Q: How can a small protein grip a surface that mixes an acidic loop, hydrophobic side chains and exposed strand backbone? That is the problem posed by this site on RPABC3, a subunit of DNA-directed RNA polymerases I, II and III, from Panagrolaimidae.

The target sequence is: MATSDLMFDEIFTVNQLNPDGKKFMMCDRINCTGESGNIDLLLDIHSELFKTNVGTKFRMVIVPTFREDGLPDDDEYDPNMTNRMLDRFEYAMSGQVYRIEGNETGTESGQITVFASYGGLLMRLRGDALTMQGFKDDSTLYLMVKKLGS

The starting minibinder, 92 residues long, is: GLEEAIEKDLKELVKEIKEAREKGLSNLTKFILLQKLIRRIKRKHGIDQAEFFKAFSKYLKENPDAIKELKKAGIPAIPFEDGKLAITLKLN

The two are predicted to dock like this:
Amino acid sequence: MATSDLMFDEIFTVNQLNPDGKKFMMCDRINCTGESGNIDLLLDIHSELFKTNVGTKFRMVIVPTFREDGLPDDDEYDPNMTNRMLDRFEYAMSGQVYRIEGNETGTESGQITVFASYGGLLMRLRGDALTMQGFKDDSTLYLMVKKLGS
Amino acid sequence: GLEEAIEKDLKELVKEIKEAREKGLSNLTKFILLQKLIRRIKRKHGIDQAEFFKAFSKYLKENPDAIKELKKAGIPAIPFEDGKLAITLKLN
């Protein structure tokens, strides 16, 4: 796989399910902490396709394209397209960044928060500026996850 | 109007996914095709992500055979209330 097309790659531990006390029948909202310190994730997932509990560890990878050459998506369809990295994941969804916070010119911590929507499932991802440097407003995201250790 | 034009394109989108399934293409390939078709529709109609998924959710609620087809293709879709929609790729 072309490594230049990864936007984000982190291992998370689920700390809490449905922290607001509300649950839709097929969705969980999970509150997670990244293994590389000071990374926080709040993510909506399809609870029947990606089942988690408190303590679940999973790898989350975000890419801007599924092309193995790393080039941006286009309108042309290739029926033989493959991406061997994706064989390692259990669950994927596509979305779009709709807000990035913490990238003002101030001299504070350098914490960046990225907000994305995956068809109505929401993501809030917070980390230091170096970790979050690949995200851009209005960009397309492909999110992939795999449970670890079990 | 605009809603009807998008609905026509969504019907064609589901048909193309069905045809890809009938050709035996992998779930990943069909998901990639879906993303390309979504981008094409968004660009054609000048709509953003939220507008697209609101229309798609409505279409799927009104067309349960399309939901079944997407599930067969490995791309199960769950339309939620008020325009939310989860489209996921079943891997492994």

A: The binder lays its second helix along the acidic loop and nearby aromatic residues, while its second strand hydrogen-bonds to the target's backbone. Each variant is compared with the parent, meaning the best design so far. All structures and outcomes here are computed predictions, untested by experiment.

Q: What comes of mutating the binder's threonine 29 to aspartate and lysine 36 to alanine?

A: Both sit in the second helix. Thr29 touches target Tyr77 and Pro79, while Lys36 forms a salt bridge with target Asp74 and contacts Glu76 and Tyr77. The variant outperforms the start in silico and becomes the parent. Asp29 pairs with target Arg84 and hydrogen-bonds to Tyr77, and Ala36 rests against target Asp75. The new charge pair may outweigh the lost one, but neither mutation can be credited separately.

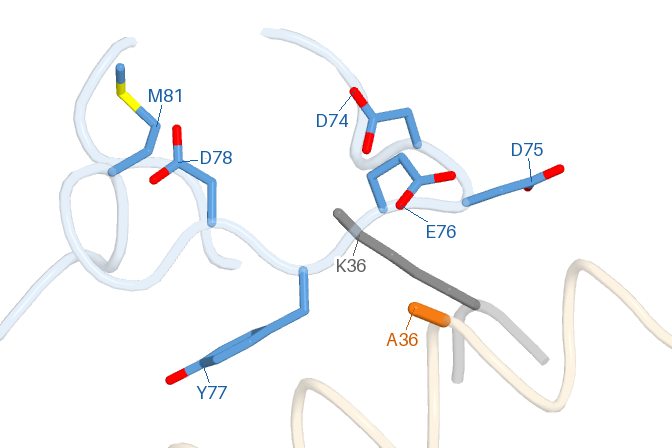
Lysine 36 to alanine, with the old side chain gray, the new one orange and target residues, including Asp74, Asp75 and Tyr77, blue. Each close-up shows one of several predicted models, with close polar atoms joined by dashes; the text follows the consensus of the predictions, so the two can differ.

Q: What about phenylalanine 53 to glutamate?

A: Phe53, in the third helix, lies against target Gly119. This variant outperforms the parent by a wide margin in silico and is carried forward. Glu53 only grazes that glycine, but elsewhere binder Asp29 hydrogen-bonds to target Thr82, binder Arg39 pairs with target Asp73, and binder Phe80 meets target Gly120. Removing the ring may let the binder settle better, since glutamate's own contacts explain little.

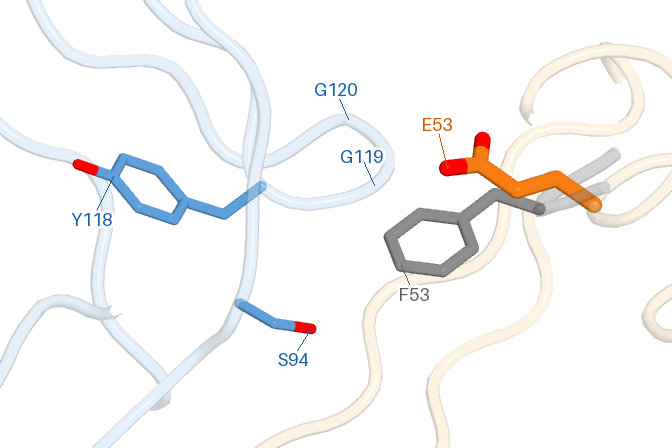
Phenylalanine 53 to glutamate, near target Tyr118, Gly119 and Gly120.

Q: And arginine 39 to lysine with threonine 88 to alanine?

A: From the second helix, Arg39 pairs with target Asp73 and hydrogen-bonds to Tyr142 and the Asp74 backbone. Thr88, in the second strand, nestles against target His46, Tyr91 and Met93. In silico, the pair underperforms heavily. Lys39 bonds to the target's Asp73 backbone in place of arginine's polar links, and Ala88 loses target Met93. Either loss could matter.

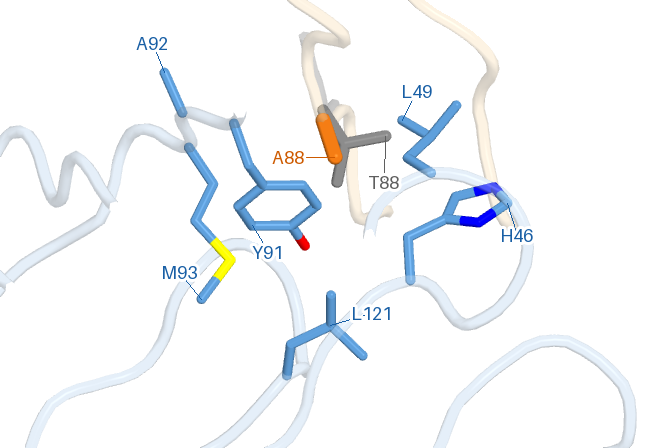
Threonine 88 to alanine, among target His46, Tyr91 and Met93.

Q: What does arginine 39 to lysine do alone?

A: Arg39 starts with the same links to target Asp73, Asp74 and Tyr142, and the computed result is a tie. Lys39 bonds to the target's Asp73 backbone and touches Asp74 and Asp75, apparently an adequate substitute. That points to Ala88 as the previous liability, at least alongside lysine.

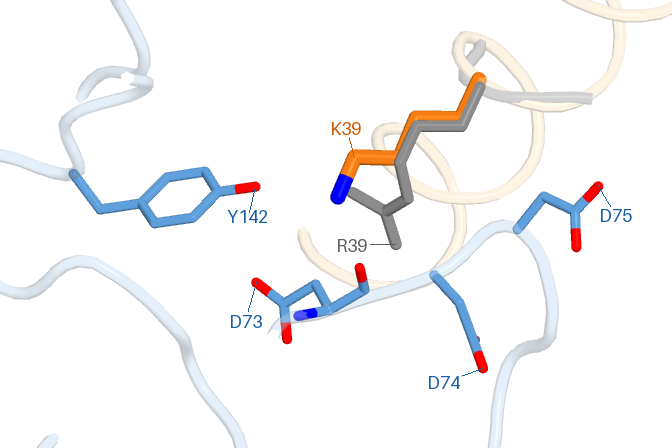
Arginine 39 to lysine, beside target Asp73, Asp74, Asp75 and Tyr142.

Q: How does leucine 89 to alanine fare?

A: Leu89, in the second strand, both touches target Ala92 and shares a backbone hydrogen bond with it. Alanine outperforms leucine in silico, giving a new parent. The backbone bond survives, and binder Phe31 now reaches target Ala92, although binder Arg39 loses its salt bridge. A smaller side chain may let its neighbours fit more closely.

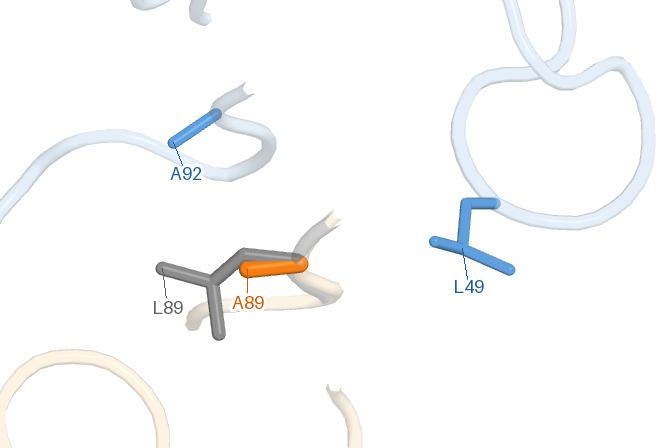
Leucine 89 to alanine, near target Leu49 and Ala92.

Q: What about arginine 39 to lysine in this parent?

A: Here Arg39 touches target Asp73 and hydrogen-bonds to Tyr142 and the Asp74 backbone. The variant is about level in silico, so arginine stays. Lys39 keeps the bond to target Tyr142 and meets Asp75, suggesting that either long, positive side chain suits this acidic loop.

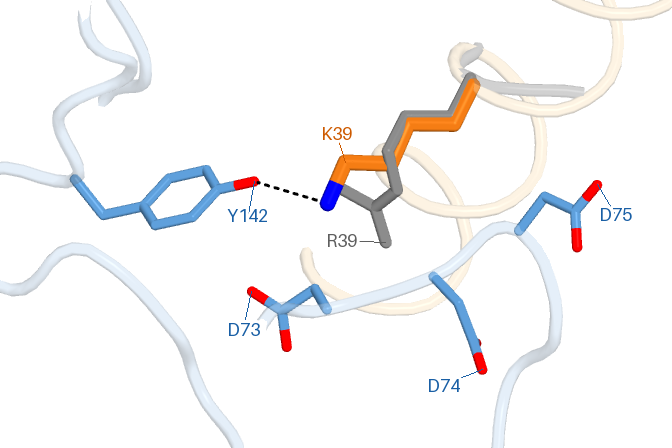
Arginine 39 to lysine, with target Asp73, Asp75 and Tyr142.

Q: And arginine 40 to tyrosine with proline 76 to tryptophan?

A: Arg40, in the second helix, hydrogen-bonds to the target's Asp75 backbone, and Pro76, in a loop, touches target Leu49. The prediction hardly moves, and neither mutation is kept. Tyr40 leans on target Asp75 without the hydrogen bond, while Trp76 spans target Leu49 and His46. Added packing might offset the lost bond.

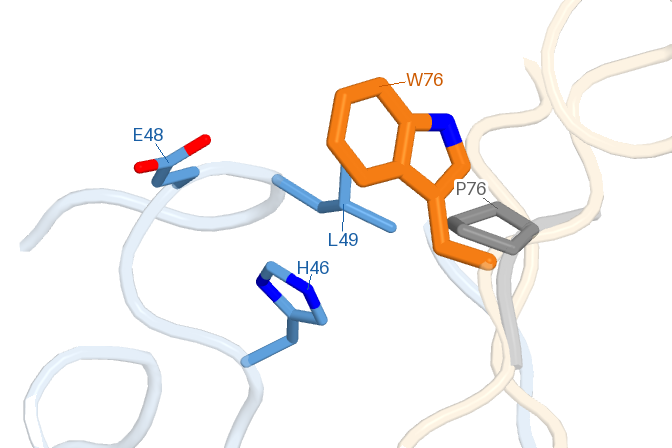
Proline 76 to tryptophan, near target His46, Glu48 and Leu49.

Q: What follows from aspartate 29 to tryptophan?

A: Asp29 holds the salt bridge to target Arg84. Its replacement underperforms in silico. Trp29 lies against target Tyr77, which binder Leu25 no longer touches. Aromatic packing seems a poor exchange for the charge pair, even though binder Arg39 regains its bridge to target Asp73.

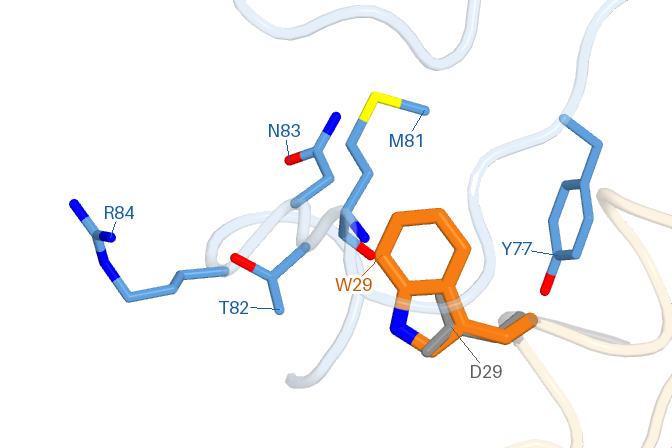
Aspartate 29 to tryptophan, near target Tyr77, Thr82 and Arg84.

Q: How about leucine 25 to tyrosine with alanine 89 to phenylalanine?

A: Leu25, in a loop, touches target Tyr77, and Ala89 makes the backbone bond to target Ala92. This variant greatly underperforms in silico. Both interactions persist, and binder Lys84 merely loses target Gly119, so the contacts leave the drop largely unexplained. Crowding at position 89 would fit alanine's advantage over leucine, but Tyr25 may contribute.

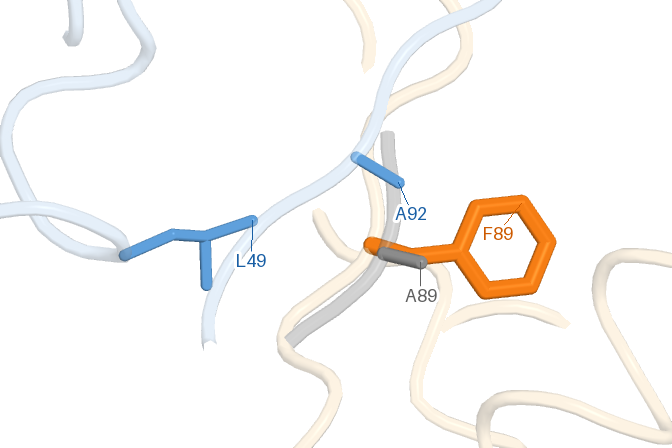
Alanine 89 to phenylalanine, beside target Leu49 and Ala92.

Q: What of aspartate 29 to serine with threonine 88 to alanine?

A: Asp29 pairs with target Arg84, and Thr88 contacts target His46, Tyr91 and Met93. Together the mutations underperform the parent in silico. Ser29 lacks the salt bridge and only brushes target Tyr77, while Ala88 again loses target Met93. Both losses plausibly count, in unknown proportions.

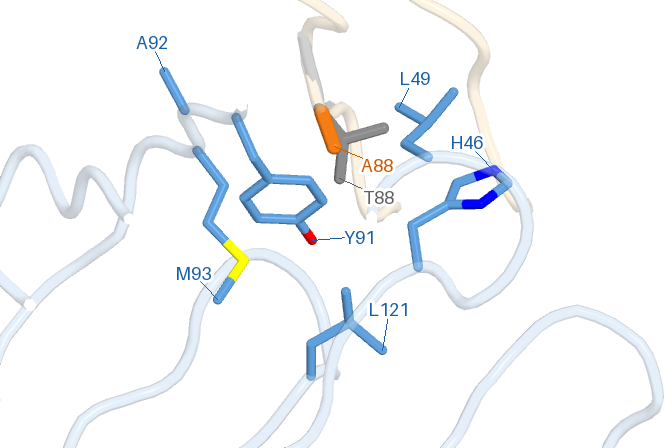
Threonine 88 to alanine, facing target His46, Tyr91 and Met93.

Q: What happens with asparagine 92 to histidine?

A: Asn92, at the binder's C-terminus, hydrogen-bonds to the backbone of target Asp87 and Phe89. Histidine performs comparably in silico and is not adopted. It retains only the bond to target Asp87, so the other appears dispensable.

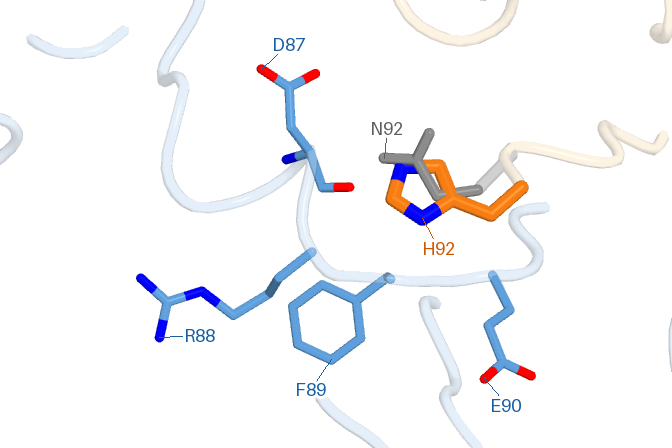
Asparagine 92 to histidine, near target Asp87 and Phe89.

Q: And leucine 85 to serine?

A: Leu85, in the second strand, shares a backbone hydrogen bond with target Gly119. The computed outcome is much the same, and the parent stands. Ser85 preserves that bond, probably because it asks little of the side chain.

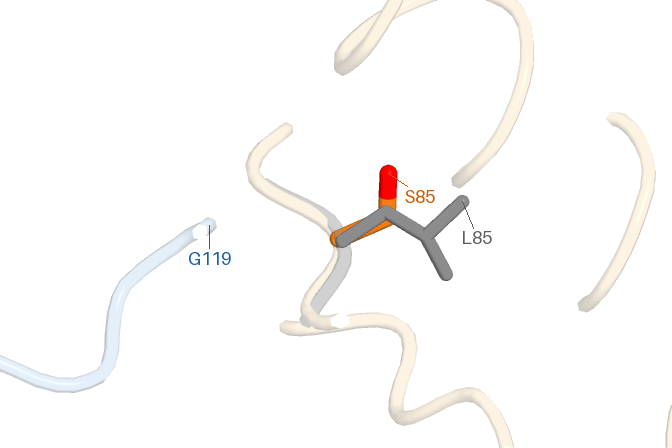
Leucine 85 to serine, beside target Gly119.

Q: Next door, what does alanine 86 to threonine do?

A: Ala86 bonds through its backbone to target Gly119 and touches Leu121. Neither version has a clear edge in silico, so alanine remains. Thr86 hydrogen-bonds to the backbone of target Tyr118 and Gly120, but binder positions 85 and 86 both lose their bonds to target Gly119. It looks like an even trade.

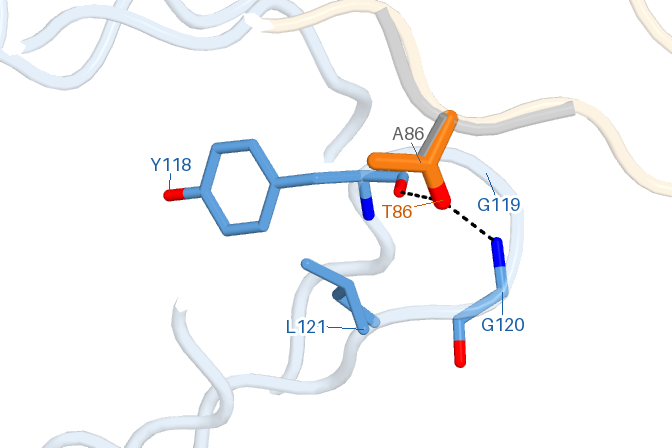
Alanine 86 to threonine, along target Tyr118, Gly119, Gly120 and Leu121.

Q: How does lysine 84 to glutamine compare?

A: Lys84, also in the second strand, rests on target Gly119 and Gly120. The variant roughly matches the parent in silico without replacing it. Gln84 covers the same glycines, which suggests that the charge is unnecessary here.

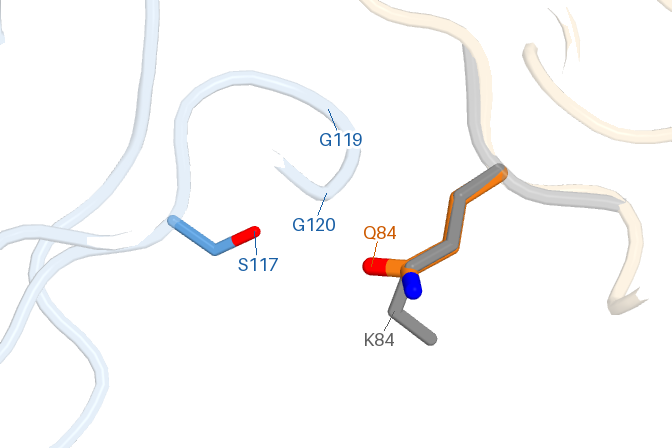
Lysine 84 to glutamine, near target Gly119 and Gly120.

Q: What about arginine 39 to histidine with isoleucine 87 to serine?

A: Arg39 engages target Asp73, Asp74 and Tyr142, whereas Ile87, in the second strand, only skims target Ala92, Met93 and Ser94. In silico, this combination underperforms severely. Neither new residue keeps a consistent contact with the target, and the binder sits differently. Histidine may be too short and too weakly charged for the loop, or serine may undermine the strand's packing; the effects cannot be separated.

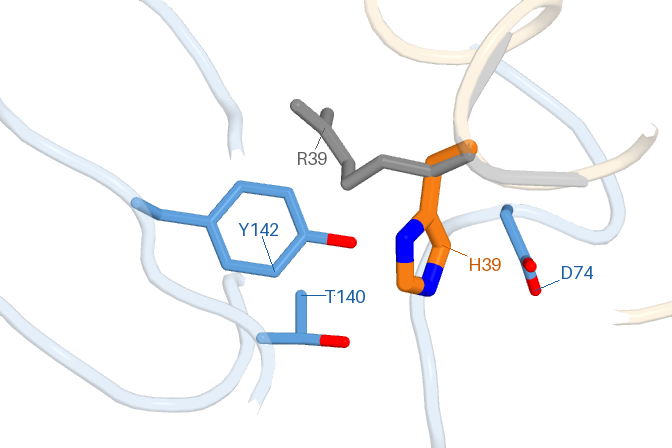
Arginine 39 to histidine, with the old binder superimposed on the new pose, near target Asp74, Thr140 and Tyr142.

Q: And leucine 28 to tyrosine?

A: Leu28, in the second helix, touches target Leu86 and Asp87. The prediction is essentially unchanged, so leucine stays. Tyr28 keeps those partners, adds target Phe66, Thr82 and Met144, and hydrogen-bonds to the Asn83 backbone. The contacts do not explain why this broader reach brings no gain.

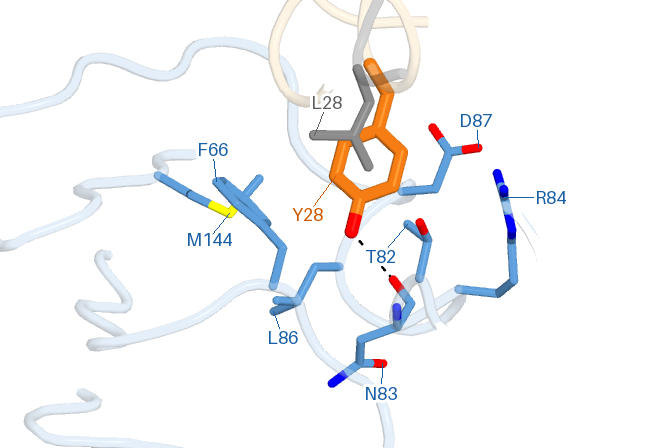
Leucine 28 to tyrosine, among target Phe66, Asn83, Leu86 and Asp87.

Q: Which design comes out best overall?

A: The one combining threonine 29 to aspartate, lysine 36 to alanine, phenylalanine 53 to glutamate and leucine 89 to alanine. It far outperforms the start in silico, and its interface is predicted with confidence.

Its sequence is: GLEEAIEKDLKELVKEIKEAREKGLSNLDKFILLQALIRRIKRKHGIDQAEFEKAFSKYLKENPDAIKELKKAGIPAIPFEDGKLAITAKLN

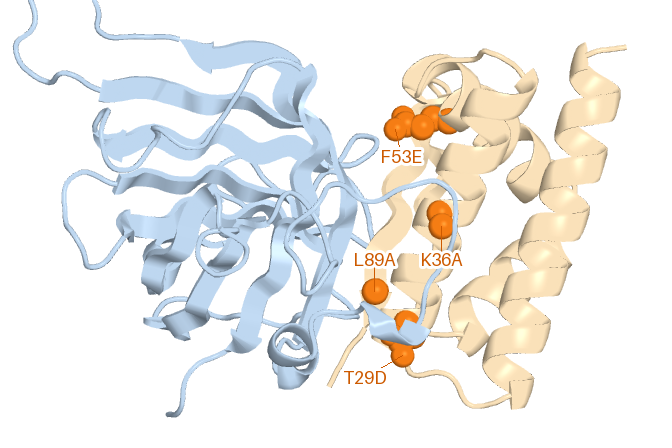
The whole final complex, with the target pale blue, the binder pale orange and side chains that differ from the start as orange spheres.

Q: So what does this target want from a binder?

A: Along the second helix, the predictions favor complementary charges: aspartate at 29 for target Arg84, and arginine or lysine at 39 for the acidic loop. Binder Phe31 and Ile32 cover target Phe66, and binder Arg43 pairs with target Asp75, though no variant tests them.

Along the second strand, they favor backbone pairing with target Gly119 and Ala92, a small residue at 89, and threonine at 88 to reach target His46, Tyr91 and Met93. At binder position 53, glutamate is strongly preferred to phenylalanine, while positions 28, 84, 85, 86 and 92 tolerate the replacements tried.

The predictions argue against trading Asp29 for an aromatic ring. Less certainly, because the evidence comes from paired mutations, they also disfavor shrinking Thr88, placing phenylalanine at 89, and combining histidine at 39 with serine at 87.